# Antibody Fv variants against bacterial ribosomal protein uL18

The target is the bacterial large ribosomal subunit protein uL18.

Target sequence: MSKNKTKLSKKIQRLSSSRFRLSVKKSNQHIYAQVIDDKNNVTLVSSSSLKSDLKKGIEQAKLVGVDLAKKAKAKKIDSVYLDRGKLRYIGRLKVLCESARENGLII

Starting Fv, with heavy chain (HC) and light chain (LC) each numbered sequentially: VH: EVQLQQSGAELVKPGASVKLSCKASGYNFLVYSMHWVKQRPGRGLEWIGRIFNYFDDVKYNEKFKSKATLTVDKPSSTAYMQLSSLTSEDSAVYYCARGHELWVRSFAYWGQGTTLTVSS VL: QAVVTQESALTTSPGETVTLTCRSSTGAVTEGNSANWVQEKPDHLFTGLIGGTSNRLPGVPARFSGSLIGNKAALTITGAQTEDEAIYFCALFSGGVWVFGGGTKLTVL

The predicted pose of the binder on its target:
């Protein structure tokens, strides 16, 4: 009951939001970010640390945050909402988001 | 450790341009912003702008937008500030400063300053 | 645009607690202003003390703390020492730009 209603509730929430969704994923070695238009089922902006020469997770998160904000600005996306899923707002996630905010993205 | 080594004092004539440098060491230059700050006696400190080095992404204080140009040379880990159309109002000590390694907006590390004198 | 105001001078004694304040002309100072405190010693030796209102920067002694008090940012030195005699600048982030205060000359007698 709760698991199926939780999935439906999240889907309804995403489709009813007036802002695009910032989705952040992490692995042990990399961090990924996307700005998603759930109404049209498309990714508007993406950034990752995959092709960077950076090895430290904090540096990767800073770069991705800045890159995401630049790309969002180029697409005239001023504001997004953070979908952190089960992640805590600390460490690499916090660095990414604060770097994006410093570069003009409203989160 | 983190060090910011600025270029030496400059004595220039009004109307000229000057390019000040800030060589960084002890950290990954590319993933930080470099800030530039002006100090005149009795006027305190003025933030000129900052550049994010990886993307050459610059934000200026509007007051300095037509005066200062911020650039970097990535291979040498060196930030530059060019000041154009110099007047006596540009006589000051200029600093570069870098933030903390965490997400905190800060002026954690400072260069030693470069004195610019604009004299007729 | 915004004017950031600090006490021009303060005097304290070794071992005393002193608080420097930083006020904005546009309203109350908040966490979003990311208040910074920077120390200037002779000759032009600048050291960052506090960033993000309360975050002590690397190598900064524990006697330095930052906070919001009322509508102002504050730097508190608990147990001032003679080497703390310096000029202290605050900086506030607003509208994508930084504004520095005029600095507070702290004398430790």
């Amino acid at each position: 009951m709760s698991k199926n209603k939780t999935k439906l509730s999240k889907k309804i929430q995403r489709l009813s939001s007036s802002r695009f969704r910032l989705s952040v994923k992490k692995s042990n070695q990399h961090i990924y970010a996307q700005v998603i238009d759930d109404k049209n089922n498309v990714t508007l902006v993406s950034s990752s640390s995959l092709k960077s020469d950076l090895k430290k997770g904090i540096e990767q998160a800073k770069l991705v945050g800045v890159d995401l904000a630049k790309k969002a600005k180029a697409k005239k996306i001023d504001s997004v909402y953070l979908d952190r899923g089960k992640l805590r707002y600390i460490g690499r996630l916090k660095v990414l988001c604060e770097s994006a905010r410093e570069n003009g993205l409203i989160i | 450790e983190v060090q910011l080594q600025q270029s030496g004092a400059e004595l220039v004539k009004p109307g000229a341009s000057v390019k000040l440098s800030c060589k960084a060491s002890g950290y990954n230059f590319l993933v930080y912003s470099m800030h530039w700050v002006k100090q005149r006696p009795g006027r305190g400190l003025e933030w000129i702008g900052r550049i994010f080095n990886y993307f050459d992404d610059v934000k200026y204080n509007e007051k300095f937008k037509s005066k200062a140009t911020l650039t970097v040379d990535k291979p040498s880990s060196t930030a530059y500030m060019q000041l154009s159309s110099l007047t006596s109002e540009d006589s000051a000590v200029y600093y570069c400063a870098r933030g903390h390694e965490l997400w905190v907006r800060s002026f954690a590390y400072w260069g030693q300053g470069t004195t610019l004198t604009v004299s007729s | 645009q915004a004017v950031v105001t600090q006490e021009s001078a303060l005097t304290t004694s070794p071992g005393e607690t002193v608080t420097l304040t930083c006020r904005s002309s546009t309203g109350a100072v908040t966490e979003g202003n990311s208040a910074n405190w920077v120390q200037e010693k002779p000759d032009h030796l600048f050291t960052g003390l506090i960033g993000g209102t309360s975050n002590r920067l690397p190598g900064v002694p524990a006697r330095f703390s930052g906070s919001l008090i009322g509508n102002k940012a504050a730097l508190t030195i608990t147990g001032a020492q003679t080497e703390d005699e310096a000029i202290y600048f605050c900086a506030l982030f607003s509208g994508g730009v930084w504004v520095f205060g005029g600095g507070t000359k702290l004398t430790v007698l």

All structures and binding effects are model predictions, so experiments might show something different.

## 1. HC V31D, Y32L and R50N

In the starting design, the first baseline, HC Val31 rests against target Leu54 and Glu59 and has a backbone hydrogen bond with Lys62. HC Tyr32 grazes that lysine, and HC Arg50 hydrogen-bonds to target Asn103. Combining V31D, Y32L and R50N makes predicted binding much weaker. No reliable pose emerges. Placing an aspartate beside target Glu59 and shortening the arginine are both plausible causes.

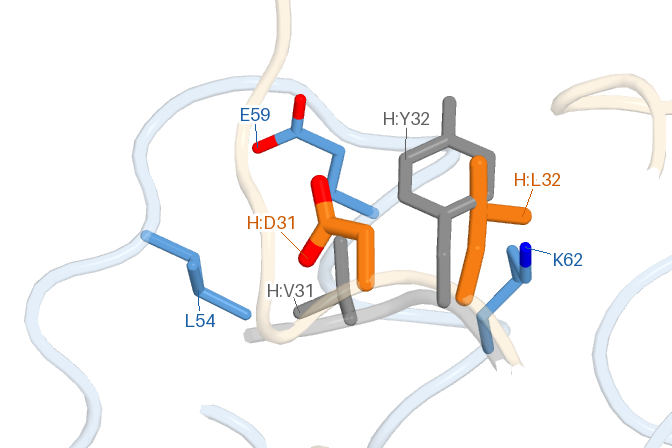
HC V31D and Y32L overlaid on the baseline pose, with old side chains gray, new ones orange, and target Leu54, Glu59 and Lys62 blue. Dashes in these pictures mark polar contacts in a single prediction; the text goes by what most predictions agree on, which may be fewer bonds.

## 2. HC F55P

HC Phe55, in CDR-H2, lies across a helical patch formed by target Leu63, Val66, Asp67 and Lys70. With F55P, the binder's modelled hold on the target loosens sharply. The variant cannot be placed with confidence. Proline probably fails to cover this patch, and it may also distort the loop.

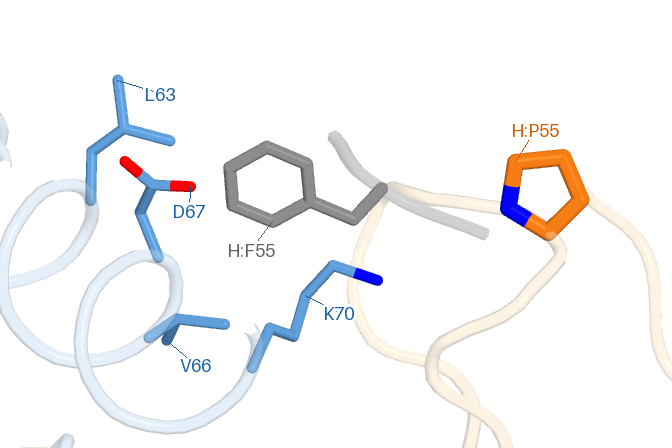
HC F55P overlaid on the baseline pose, beside target Leu63, Val66, Asp67 and Lys70.

## 3. HC R50K and Y54F

Two conservative replacements alter HC Arg50, the partner of target Asn103, and HC Tyr54, which leans on target Leu63. R50K with Y54F is predicted to give a far poorer binder than the baseline. The pose is again uncertain. Lysine may not reproduce arginine's hydrogen-bond geometry, and the lost tyrosine hydroxyl could also contribute.

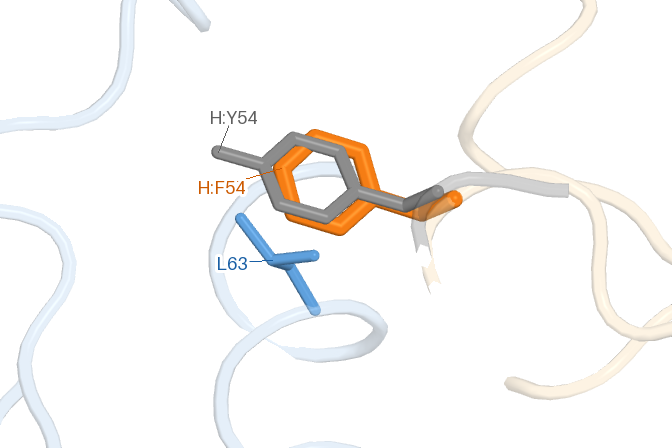
HC Y54F overlaid on the baseline pose, next to target Leu63.

## 4. HC D57Y and G99Y

HC Asp57 only brushes target Lys70 and Asn103, while HC Gly99, in CDR-H3, has no lasting contact. When D57Y and G99Y are introduced, the computed complex is much tighter, and this variant becomes the baseline.

HC Tyr57 packs against target Lys70 and Asn103, and HC Tyr99 both packs against and hydrogen-bonds to target Glu102. HC Arg105 gains a salt bridge to target Glu98, HC Phe52 reaches target Leu63, and LC Phe93 meets target Glu102. Meanwhile, HC Val31 loses its backbone hydrogen bond and HC Trp103 leaves target Lys94 and Glu98. The rings likely fill space that the smaller residues left open, though neither can be credited alone.

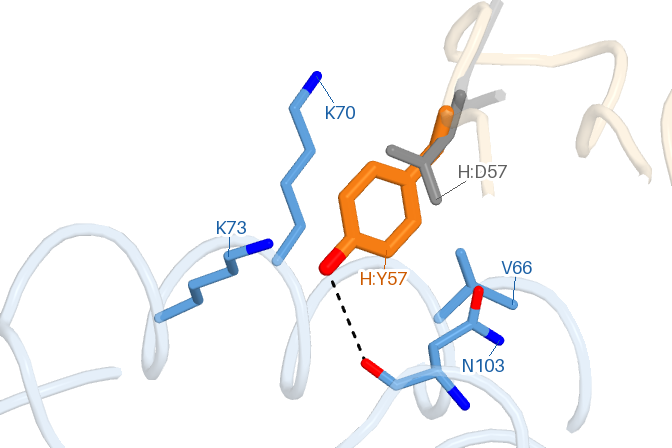
HC D57Y with target Val66, Lys70, Lys73 and Asn103.

## 5. HC W103P with LC S34Y and G96V

HC Trp103 now contacts target Ile58 and Val95. LC Ser34 has no stable target partner, and LC Gly96 skims target Glu102. For the variant with W103P, S34Y and G96V, predicted binding strength grows, and all three replacements are carried forward.

HC Pro103 makes no persistent contact, but LC Tyr34 settles against target Glu102 and LC Val96 against target Asn103. Target Lys62 gains packing and a salt bridge from HC Glu101 and recovers its backbone hydrogen bond with HC Val31. Broader light-chain coverage and a rearranged CDR-H3 may together outweigh the lost tryptophan.

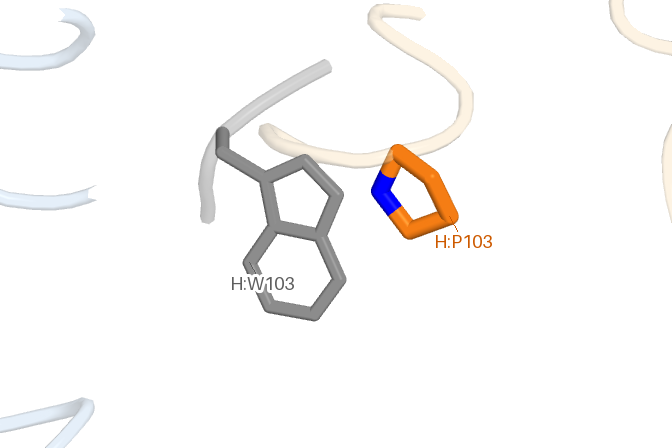
HC W103P, with the previous binder overlaid on the new pose and no target residue near enough to draw.

## 6. HC F52D and Y57F

HC Phe52 covers target Lys62, Leu63 and Val66, and HC Tyr57 covers target Lys70 and Asn103. F52D together with Y57F makes modelled binding far weaker. No dependable pose results. A carboxylate facing leucine and valine would be costly to bury, which suggests F52D as the main cause, although Y57F is not tested separately.

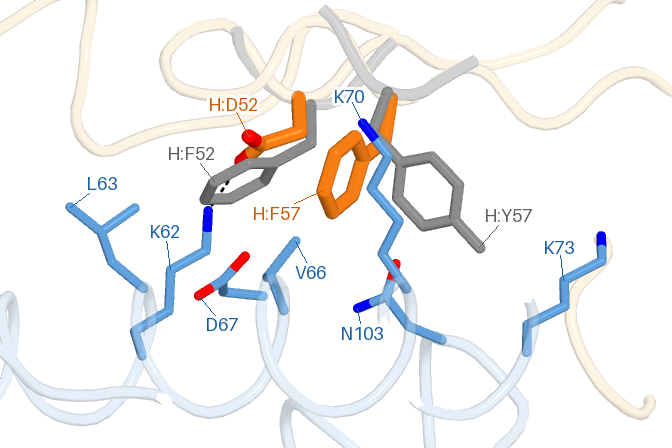
HC F52D and Y57F amid target residues including Lys62, Leu63, Val66, Lys70 and Asn103.

## 7. HC L102W

HC Leu102, in CDR-H3, sits against target Lys94, Val95 and Glu98. With L102W, the predicted hold on the target is essentially unchanged, and the baseline keeps leucine. Tryptophan touches the same residues, so its extra bulk apparently finds no useful new surface.

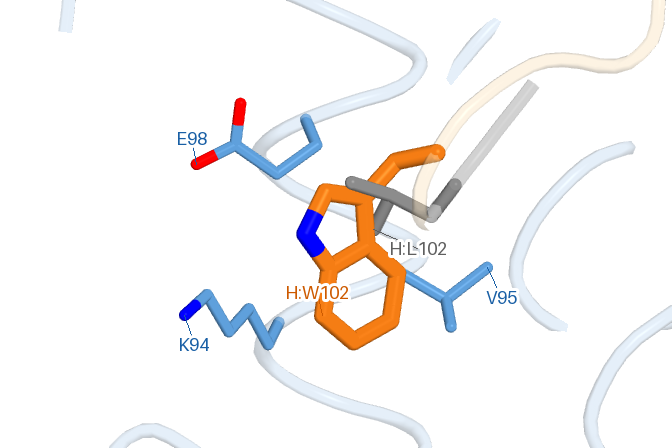
HC L102W against target Lys94, Val95 and Glu98.

## 8. HC Y54R

HC Tyr54 rests on target Leu63. Y54R is expected to leave the binder on par with the baseline, and it is not retained. Arginine keeps the leucine contact, presumably through its aliphatic stem. HC Val31 shifts from target Glu59 to Leu63, and HC Asn28 releases target Glu59. New hydrogen bonds involving backbone atoms, from HC Phe55 to target Lys70 and HC Tyr57 to target Asn103, may offset those losses.

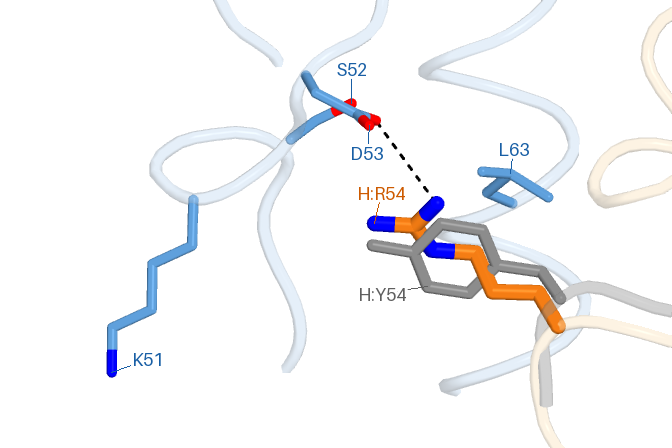
HC Y54R with target Lys51, Ser52, Asp53 and Leu63.

## 9. HC Y57M with LC F93I and V96S

HC Tyr57 contacts target Lys70 and Asn103, LC Phe93 contacts target Glu102, and LC Val96 contacts target Asn103. When Y57M, F93I and V96S are introduced, the predicted complex is weaker.

HC Met57 keeps the tyrosine's partners and adds target Val66, but LC Ile93 disengages and LC Ser96 only grazes target Glu102. New contacts from HC Arg50 and Arg105 to target Glu102, and from LC Tyr34 to target Glu98, do not compensate. Reduced light-chain packing is a plausible explanation.

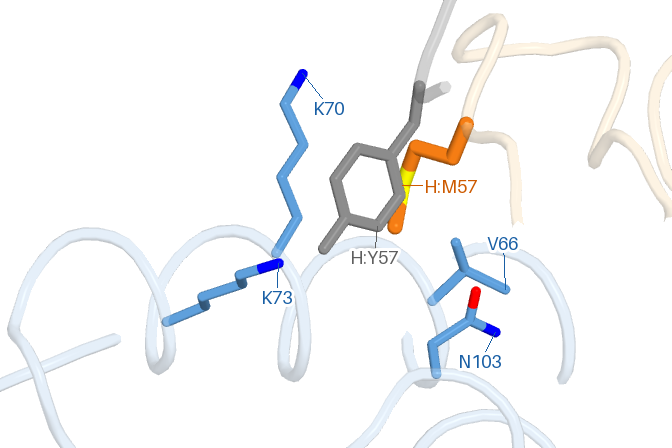
HC Y57M with target Val66, Lys70, Lys73 and Asn103.

## 10. HC N28F and Y99I with LC V96I

HC Asn28 touches and hydrogen-bonds to target Glu59, while HC Tyr99 and LC Val96 lie against target Glu102 and Asn103, respectively. For the variant with N28F, Y99I and V96I, computed binding strength shrinks greatly.

HC Phe28 meets target Leu54 and Glu59 without the hydrogen bond, and neither isoleucine engages the target steadily. HC Phe52 also slips off target Lys62 and Leu63, and HC Val31 off target Leu54. These scattered losses suggest that hydrophobicity cannot substitute for a matching shape.

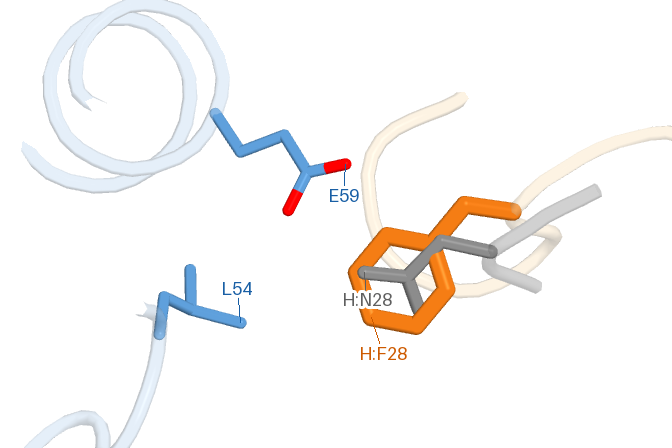
HC N28F beside target Leu54 and Glu59.

## 11. HC Y54F

This replacement removes only the hydroxyl of HC Tyr54, the neighbor of target Leu63. Y54F makes predicted binding weaker. The ring still touches the leucine, and the only lost contact is between HC Leu102 and target Lys94, so the contacts explain little. Since arginine is tolerated here, the position may prefer a polar tip.

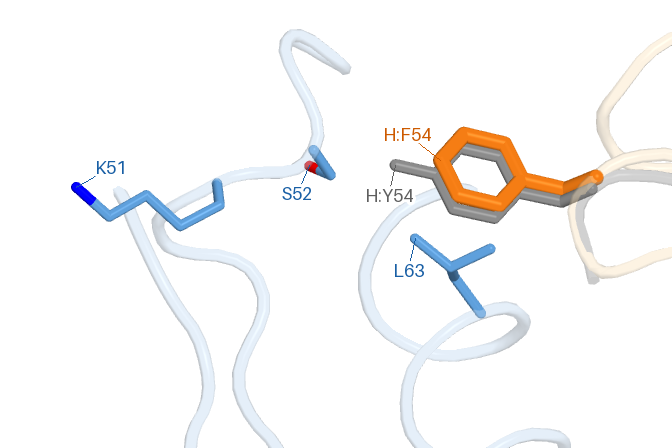
HC Y54F with target Lys51, Ser52 and Leu63.

## 12. HC V31Y and R50G

HC Val31 engages target Leu54, Glu59 and Lys62, and HC Arg50 hydrogen-bonds to target Asn103. With V31Y and R50G, the modelled hold on the target loosens greatly.

HC Tyr31 preserves the valine's contacts, whereas HC Gly50 loses the hydrogen bond. HC Asn28 also leaves target Glu59, and HC Phe52 leaves target Lys62. Removal of the arginine is the likelier cause, but the bulky tyrosine could be displacing its neighbors.

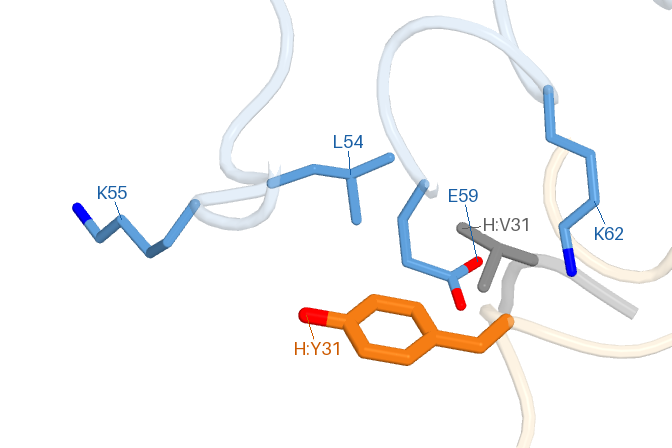
HC V31Y with target Leu54, Lys55, Glu59 and Lys62.

## 13. HC R50H and Y54P with LC F93L

HC Arg50, HC Tyr54 and LC Phe93 contact target Asn103, Leu63 and Glu102, respectively. R50H, Y54P and F93L together are predicted to give a much poorer binder than the baseline. No trustworthy pose is available to separate their effects. Histidine's shorter reach, proline's backbone restriction and the loss of aromatic surface could each contribute.

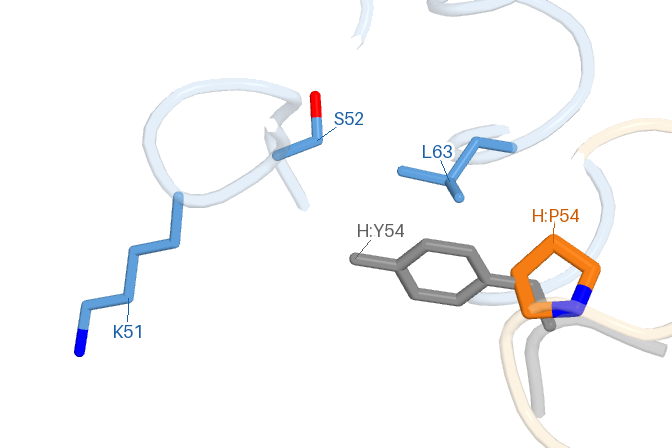
HC Y54P near target Lys51, Ser52 and Leu63.

## 14. HC F55Y with LC G95N

HC Phe55 spans target Leu63, Val66, Asp67 and Lys70, while LC Gly95 has no regular contact. When F55Y and G95N are introduced, the complex is predicted to be about as tight as before, and neither is kept. HC Tyr55 gives up target Lys70 but hydrogen-bonds to the backbone of target Leu63, possibly an even exchange. LC Asn95 remains unengaged.

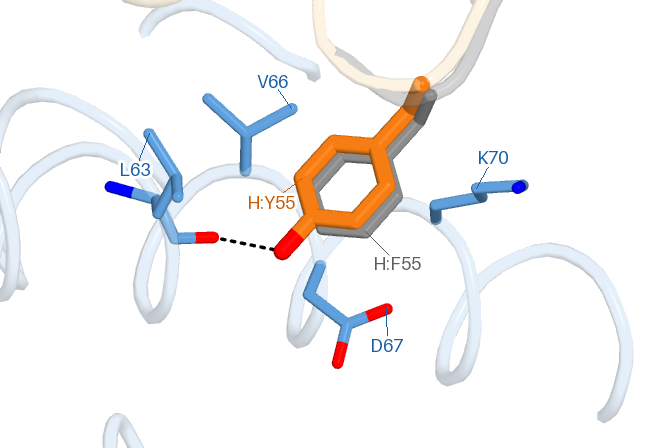
HC F55Y against target Leu63, Val66, Asp67 and Lys70.

## 15. HC F52M

HC Phe52 presses against target Lys62, Leu63 and Val66. For the F52M variant, predicted binding strength falls steeply. Methionine retains only target Val66, and packing is also lost between HC Asn28, Phe55 and Leu102 and target Glu59, Lys70 and Lys94, respectively. The broad, rigid ring probably seats the surrounding interface in a way that a flexible hydrophobic chain cannot.

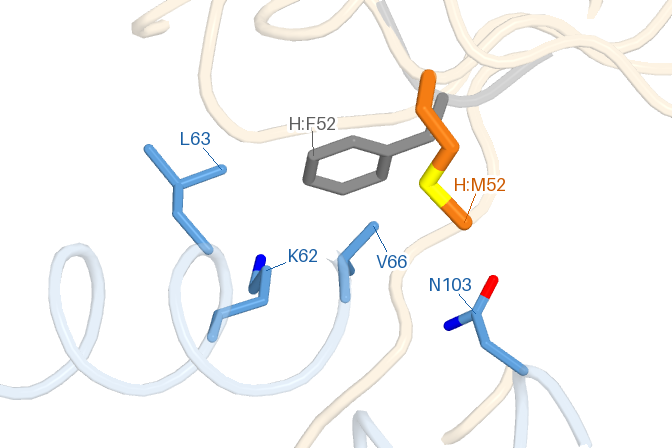
HC F52M with target Lys62, Leu63, Val66 and Asn103.

## 16. HC E101D

HC Glu101 packs against target Lys62 and forms a salt bridge with it, but also lies near the like-charged target Glu102. E101D makes no appreciable difference to computed binding, so glutamate stays. Aspartate loses the packing but retains both the salt bridge and the nearby like charge, suggesting that charge matters more than length here.

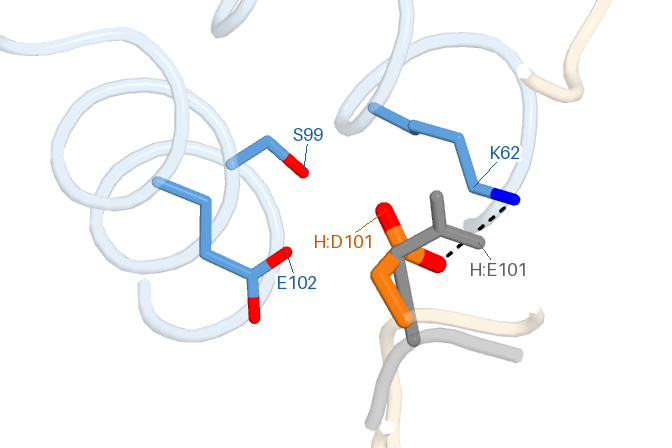
HC E101D with target Lys62, Ser99 and Glu102.

## 17. HC N53P

HC Asn53 lies between HC Phe52 and Tyr54 and has no sustained target contact. With N53P, the predicted hold on the target tightens, and the variant becomes the baseline. Proline is similarly unengaged, and HC Asn28 loses its packing against target Glu59, so the contacts do not account for the gain. Proline may stiffen CDR-H2 in a shape that presents its aromatic residues well.

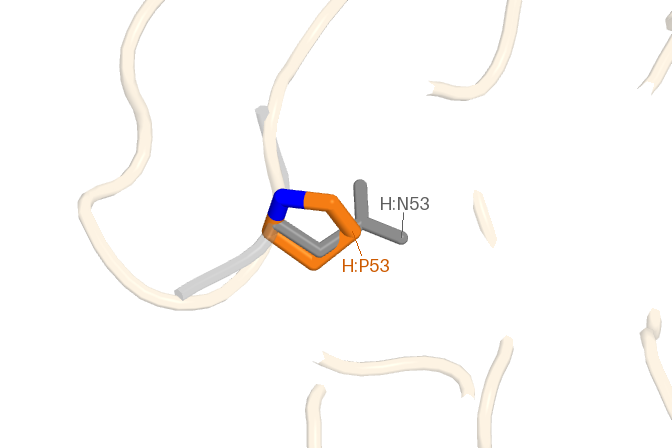
HC N53P, with no target residue close enough to draw.

## Best design and what the predictions favor

The best design carries HC N53P, D57Y, G99Y and W103P with LC S34Y and G96V. It is predicted to bind far more strongly than the starting Fv, with a confidently modelled interface.

Final sequence: VH: EVQLQQSGAELVKPGASVKLSCKASGYNFLVYSMHWVKQRPGRGLEWIGRIFPYFDYVKYNEKFKSKATLTVDKPSSTAYMQLSSLTSEDSAVYYCARYHELPVRSFAYWGQGTTLTVSS VL: QAVVTQESALTTSPGETVTLTCRSSTGAVTEGNYANWVQEKPDHLFTGLIGGTSNRLPGVPARFSGSLIGNKAALTITGAQTEDEAIYFCALFSGVVWVFGGGTKLTVL

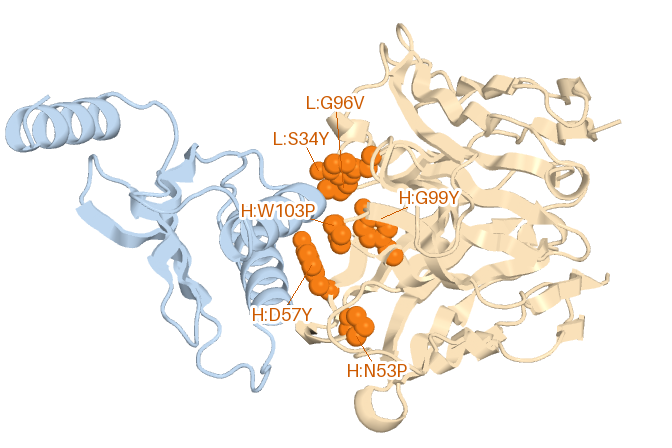
The final complex, with the target pale blue, the binder pale orange, and side chains that differ from the start as orange spheres.

The predictions favor aromatic coverage of the target's helical face from Lys62 to Lys70. This means phenylalanine at HC 52, phenylalanine or tyrosine at HC 55, and tyrosine at HC 57, with proline at HC 53 as a likely support. HC 54 accepts tyrosine or arginine, both of which combine packing surface with a polar end.

Around target Glu102 and Asn103, the favored set is HC Arg50 and Tyr99 with LC Tyr34, Phe93 and Val96, although the evidence for each comes from combined replacements. Complementary charges accompany this packing: an acidic residue at HC 101 pairs with target Lys62, and HC Arg105 with target Glu98 and Glu102.

The predictions disfavor losing the ring at HC 52, proline at HC 55 and phenylalanine at HC 54, and they show no benefit from tryptophan at HC 102. Every variant lacking HC Arg50 is predicted to bind much more weakly, so that residue is best preserved.